Side-chain substitutions in a minibinder for a Paulinella Clp protease subunit

The target was the proteolytic subunit of the ATP-dependent Clp protease from Paulinella, or possibly one domain of it. The site comprised an exposed strand, an adjacent helix and nearby polar loops.

Target sequence: MTKPQGHDLISNWSDEPPTFEKMQSLDSSNNYSPLLEQEYRESVKGLYSIPKNTEDRIILISEEMNDEDASDIIAQLLMLEAENPDEDIQVYINCMGGSMYGFVGIYDTMQAIKPDVVTLCYGSAFEMSGFLLSGGAKGKRLALPNARIMLNQPETSFYGCITDLQLYNKELMLMRKNICSLIAAHTGQRFEKVTADTNRDQFFSAAEAIEYGLIDRILNKSELI

Starting binder sequence: EKFSPEEKKELIKLIVEIIINYFDLSEEEREKLQELAKKVENGNPDSILDFMKENGITDVAGRIKIELTGPNLKVRLTLSPRQ

The binder had 83 residues, so every residue numbered above 100 here belongs to the target. Its second strand paired with target residues T156 to G160, its first helix lay along the target helix bearing I162 to M173, and its loops reached E127 and N199 to D201. All structures and binding changes came from a model's predictions, and none was measured. Each step altered the baseline, the best design so far. Substitutions came in pairs, so individual effects could only be inferred.

Step 1 changed L to K at position 14 and Y to F at position 22, both in the first helix, and predicted binding was much weaker. L14 had rested against L165 and Q166, while Y22 had hydrogen-bonded to the backbone of Q153 and P154. The variant could not be placed reliably. A charge in a greasy contact and the loss of the tyrosine hydroxyl were both plausible causes.

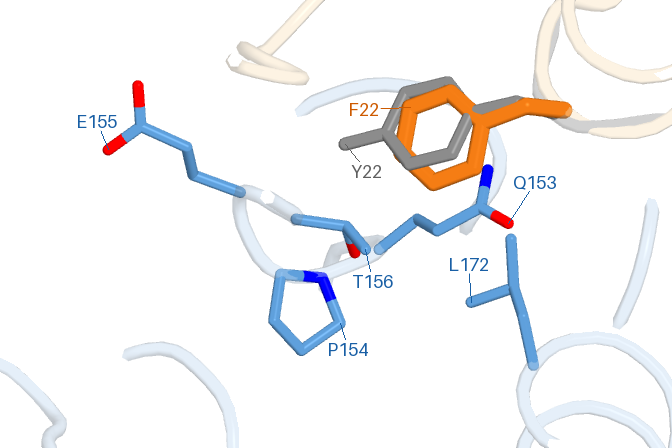
Y to F at position 22, overlaid on the earlier pose near Q153 and P154, with the old side chain gray, the new one orange and target residues blue. These views use one predicted model apiece and draw its polar contacts as dashes; the text follows the consensus of the predictions, so the two can differ.

Step 2, L to N at loop position 73 and V to Q at strand position 75, was predicted to destabilize the complex greatly. L73 had only grazed C161, but V75 had paired with the G160 backbone and touched L165. No dependable pose emerged, perhaps because polar glutamine made a poor partner for that leucine.

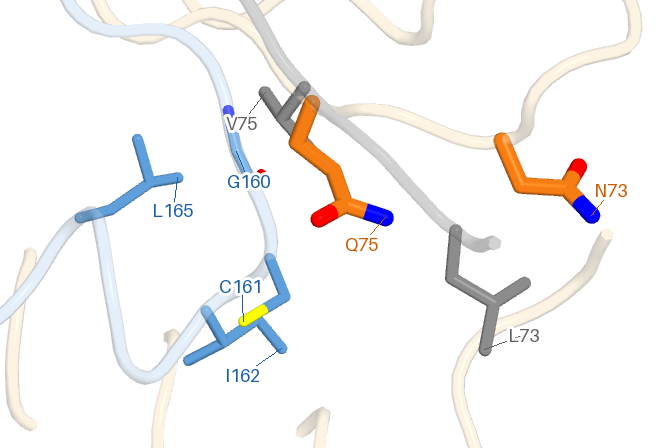
L to N at position 73 and V to Q at position 75, with G160, C161 and L165.

Step 3 changed L to V at both helix position 14 and strand position 77, giving what was expected to be a stronger binder. V14 still met L165 and Q166, and V77 kept its backbone pairing with F158. New hydrogen bonds joined N21 to N169 and the Y22 backbone to N199, suggesting that smaller nonpolar side chains let the helix settle better. This became the baseline.

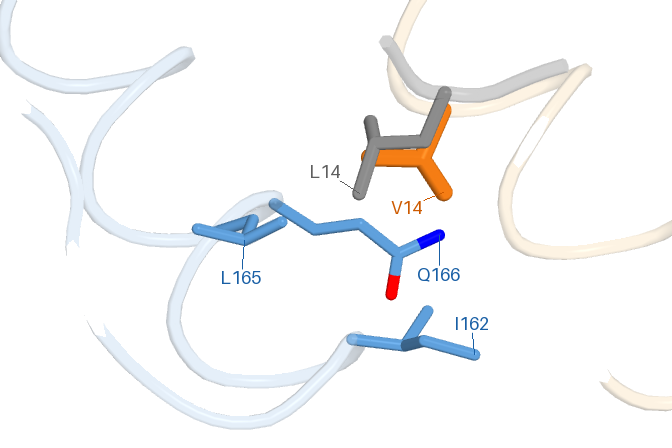
L to V at position 14, beside I162, L165 and Q166.

In step 4, Y to W at position 22 and R to A at strand position 76 made predicted binding far weaker. Y22 had fitted against Q153 and L172, and R76 against Y159. The variant's placement was uncertain. Tryptophan is bulkier and lacks the hydroxyl, while alanine offers little surface to an aromatic ring, so either could have hurt.

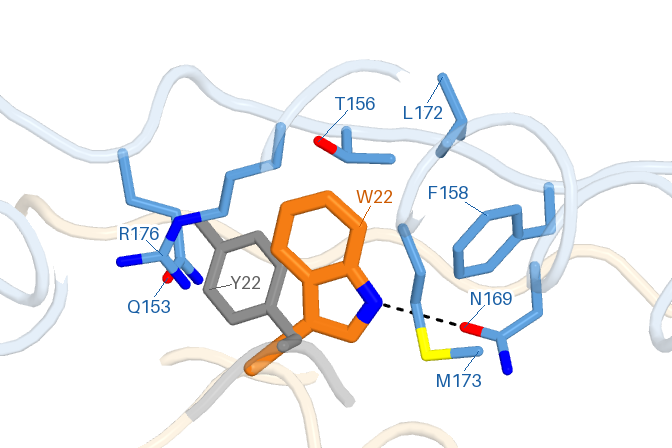
Y to W at position 22, among Q153, F158 and L172.

Step 5 substituted I to H at helix position 18 and V to Y at position 77, and a much weaker binder was expected. I18 had contacted F158 and N169, and V77 had paired with F158. With no trustworthy pose, one could only suspect that a polar histidine or a large tyrosine disturbed the packing around that phenylalanine.

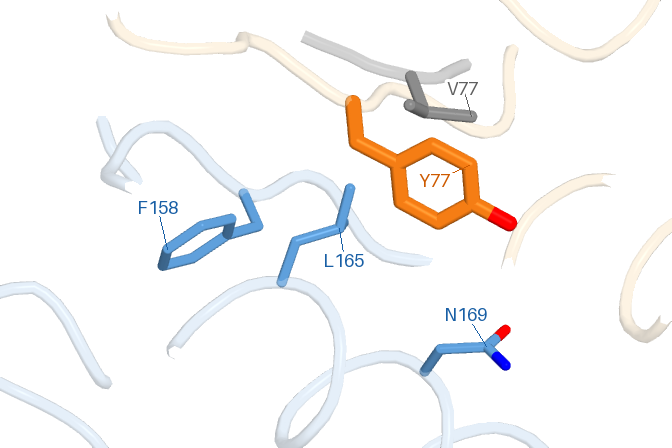
V to Y at position 77, near F158, L165 and N169.

Step 6 changed E to M at position 10 and I to A at position 18, both in the first helix, and predicted binding was weaker. M10 stayed against I162 but lost glutamate's hydrogen bond to Q166. A18 still touched F158 but no longer reached N169. Either loss may have loosened the hold on the target helix.

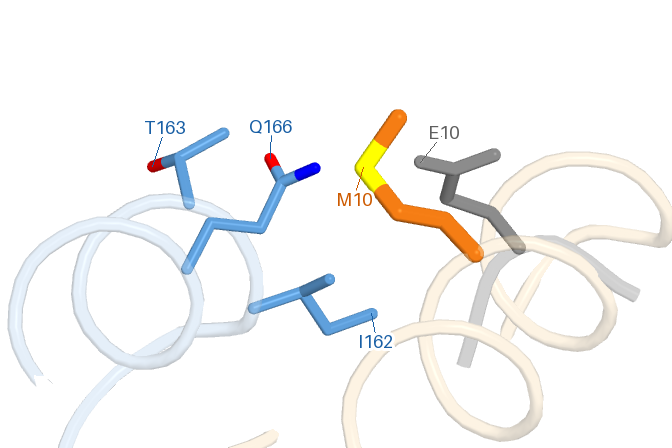
E to M at position 10, beside I162 and Q166.

Step 7 combined Y to T at position 22 with R to E at loop position 63, and was predicted to destabilize the complex severely. R63 had sat near the like-charged R200, so reversing its charge might have seemed helpful. Yet it had also leaned on R200 and hydrogen-bonded to the N199 backbone, and threonine was probably too short to replace Y22. The model found no convincing arrangement.

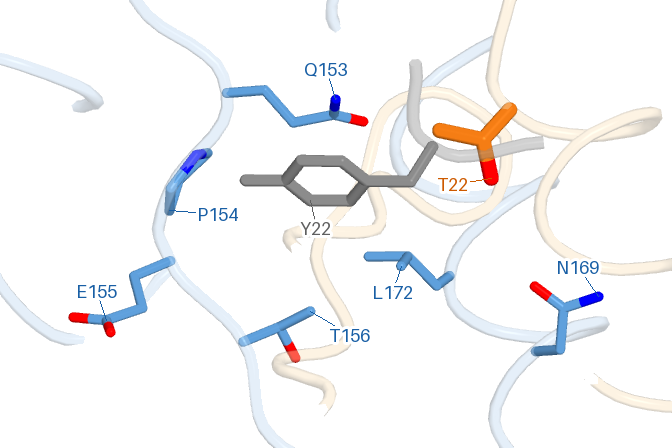
Y to T at position 22, overlaid on the earlier pose near Q153, P154 and L172.

Step 8 changed L to K at position 73 and K to L at strand position 74, and predicted binding was stronger. Position 73 remained at the fringe of the interface, while L74 kept the contacts with Y159 and G160 and added C161. The swap plausibly put the nonpolar side chain where it could cover more target surface. Both substitutions were carried forward.

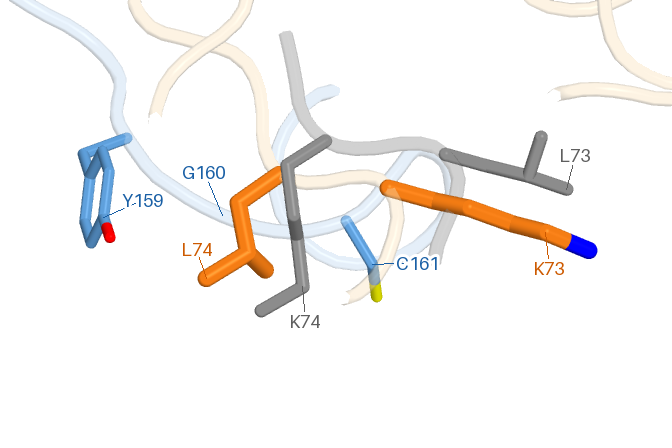
L to K at position 73 and K to L at position 74, along Y159, G160 and C161.

With V to I at position 77 and L to I at position 79, step 9 was expected to yield a far weaker binder. Both strand residues kept their backbone pairing, and I77 gained packing with L165 and I79 with T156. However, Y22 lost its hydrogen bond to the Q153 backbone and S80 left E155. Extra local contact apparently came at the expense of the wider fit.

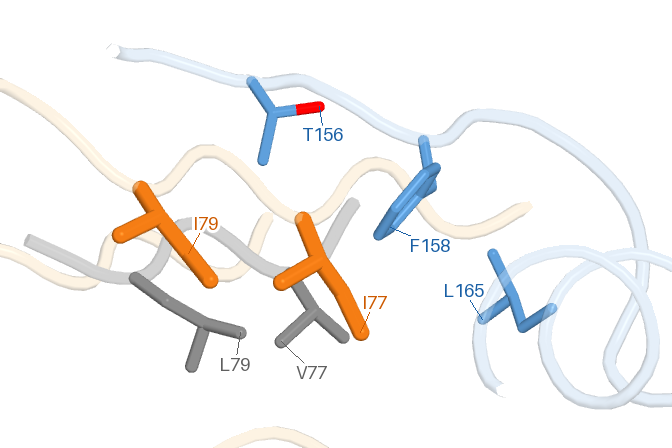
V to I at position 77 and L to I at position 79, with T156, F158 and L165.

Step 10 changed D to L at position 24 and K to E at position 73, both in loops, and predicted binding was much weaker. D24 had only brushed A196 and N199, whereas L24 lay against R176 and T195, and the F23 backbone gained a hydrogen bond to N199. E73 stayed peripheral. These contacts did not explain the loss.

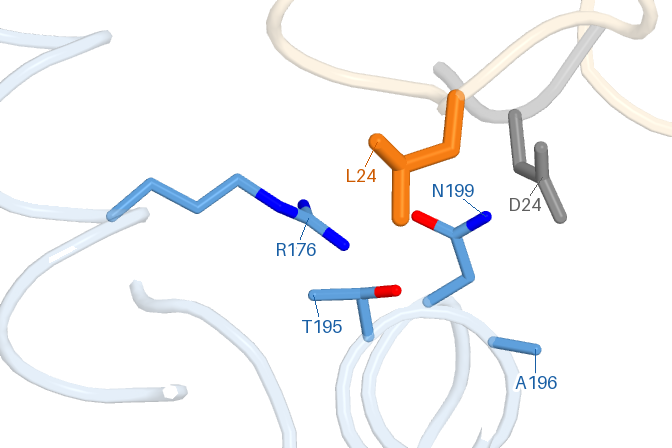
D to L at position 24, near R176, T195, A196 and N199.

In step 11, L to A at helix position 11 and K to R at position 73 were predicted to destabilize the complex greatly. A11 still touched I162, and R73 hardly met the target. Alanine may have covered I162 less fully, but the contacts showed no clear cause.

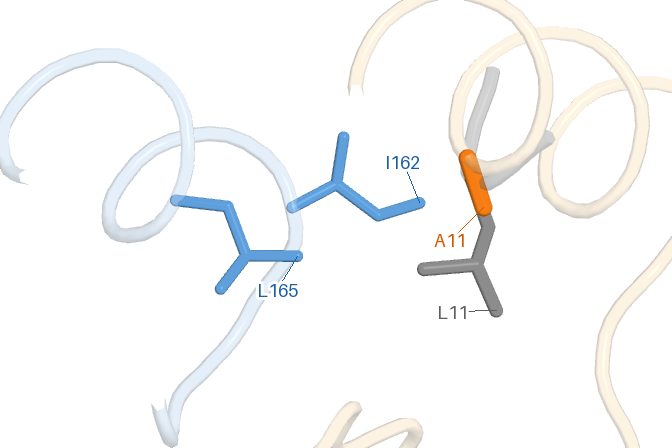
L to A at position 11, with I162 and L165.

Step 12 made the substitutions Y to M at position 22 and R to V at position 76, and predicted binding was far weaker. The binder had no reliable placement. Methionine could not supply tyrosine's hydroxyl to the target backbone, and valine may have been too short to lie across Y159.

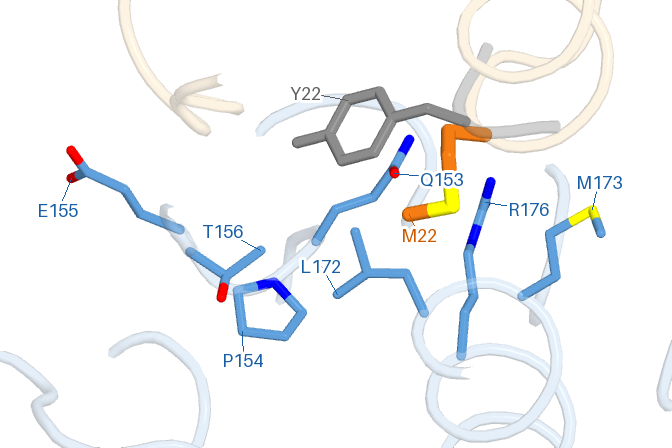
Y to M at position 22, near Q153, P154 and L172.

Step 13, D to V at position 24 and F to L at position 51, was predicted to stabilize the complex. V24 settled against N199, while position 51, in the third helix, had no lasting target contact before or after. D59 gained hydrogen bonds to N199 and R200, and L79 met F158, although Y22 lost its bond to the Q153 backbone and T78 left E155. The gain could have come from the valine or from repacking within the binder. This became the baseline.

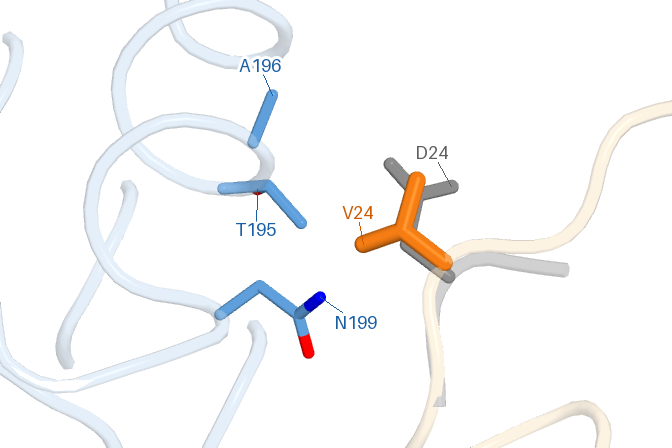
D to V at position 24, beside T195, A196 and N199.

Step 14 changed L to F at position 11 and D to E at loop position 59, and a much weaker binder was expected. F11 still contacted I162. E59 kept the salt bridge to R200 but lost the hydrogen bonds to N199 and R200, suggesting that length mattered as well as charge. The Y22 and T78 contacts lost in step 13 returned, while S80 left E155.

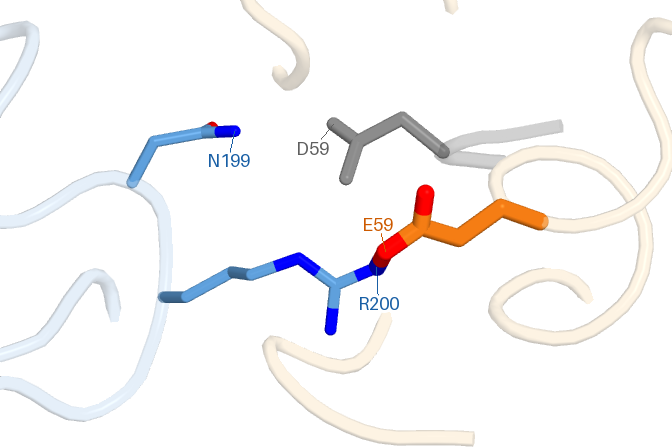
D to E at position 59, with N199 and R200.

In step 15, N to I at helix position 21 and R to L at position 76 left predicted binding far weaker. N21 had hydrogen-bonded to N169 and touched M173, and R76 had lain against Y159. No credible pose was found, possibly because isoleucine could not form that bond or leucine fitted Y159 poorly.

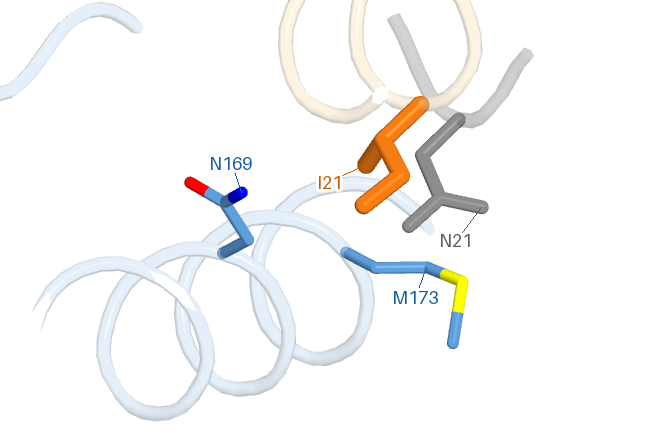
N to I at position 21, beside N169 and M173.

Step 16, L to V at position 11 and R to Y at loop position 82, was predicted to destabilize the complex sharply. R82 had formed salt bridges with E127, E155 and D201, whereas Y82 made no consistent contact. V11 stayed on I162, but F3 left it, and D59 lost its hydrogen bonds. Removing the positive charge from an acidic patch probably contributed.

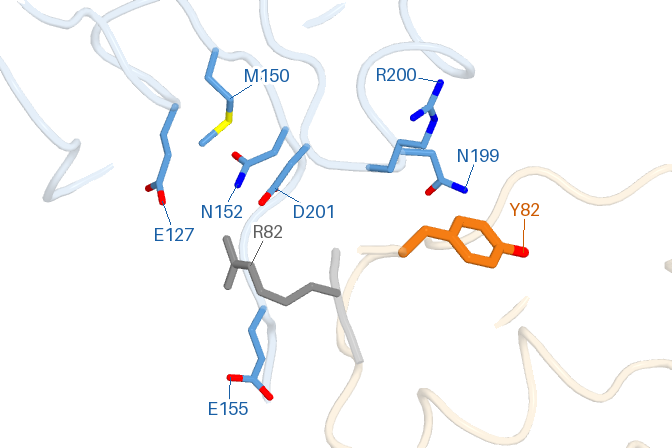
R to Y at position 82, near E127, E155 and D201.

The best design came from step 13 and was expected to be a much stronger binder than the start. It carried V14, V24, L51, K73, L74 and V77.

Final binder sequence: EKFSPEEKKELIKVIVEIIINYFVLSEEEREKLQELAKKVENGNPDSILDLMKENGITDVAGRIKIELTGPNKLVRVTLSPRQ

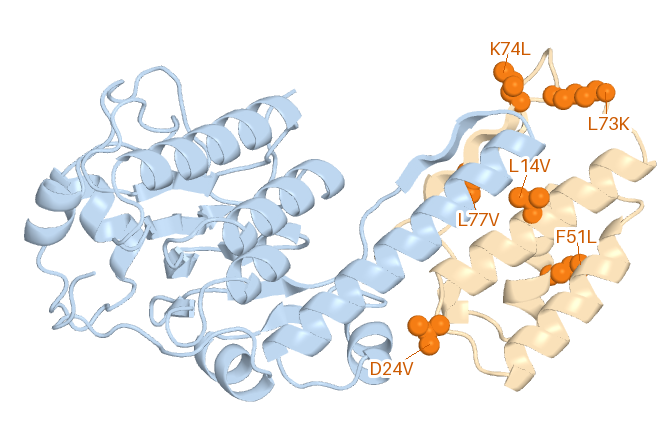
The final complex, with the target pale blue, the binder pale orange and side chains that differ from the start as orange spheres.

Overall, the predictions favored a binder strand paired with T156 to G160 and carrying nonpolar L74, V75, V77 and L79, with R76 against Y159. On the helix, they favored aliphatic L11, V14 and I18 against I162, L165 and F158, followed by hydrogen-bonding N21 and Y22. In the loops, they favored compact V24, short acidic D59 and long R63 around N199 and R200, with positive R82 at the acidic patch. Though never tested singly, the changes to avoid were replacing Y22, R76 or R82, putting polar side chains at 14, 18 or 75, resizing L11, enlarging V77 and lengthening D59.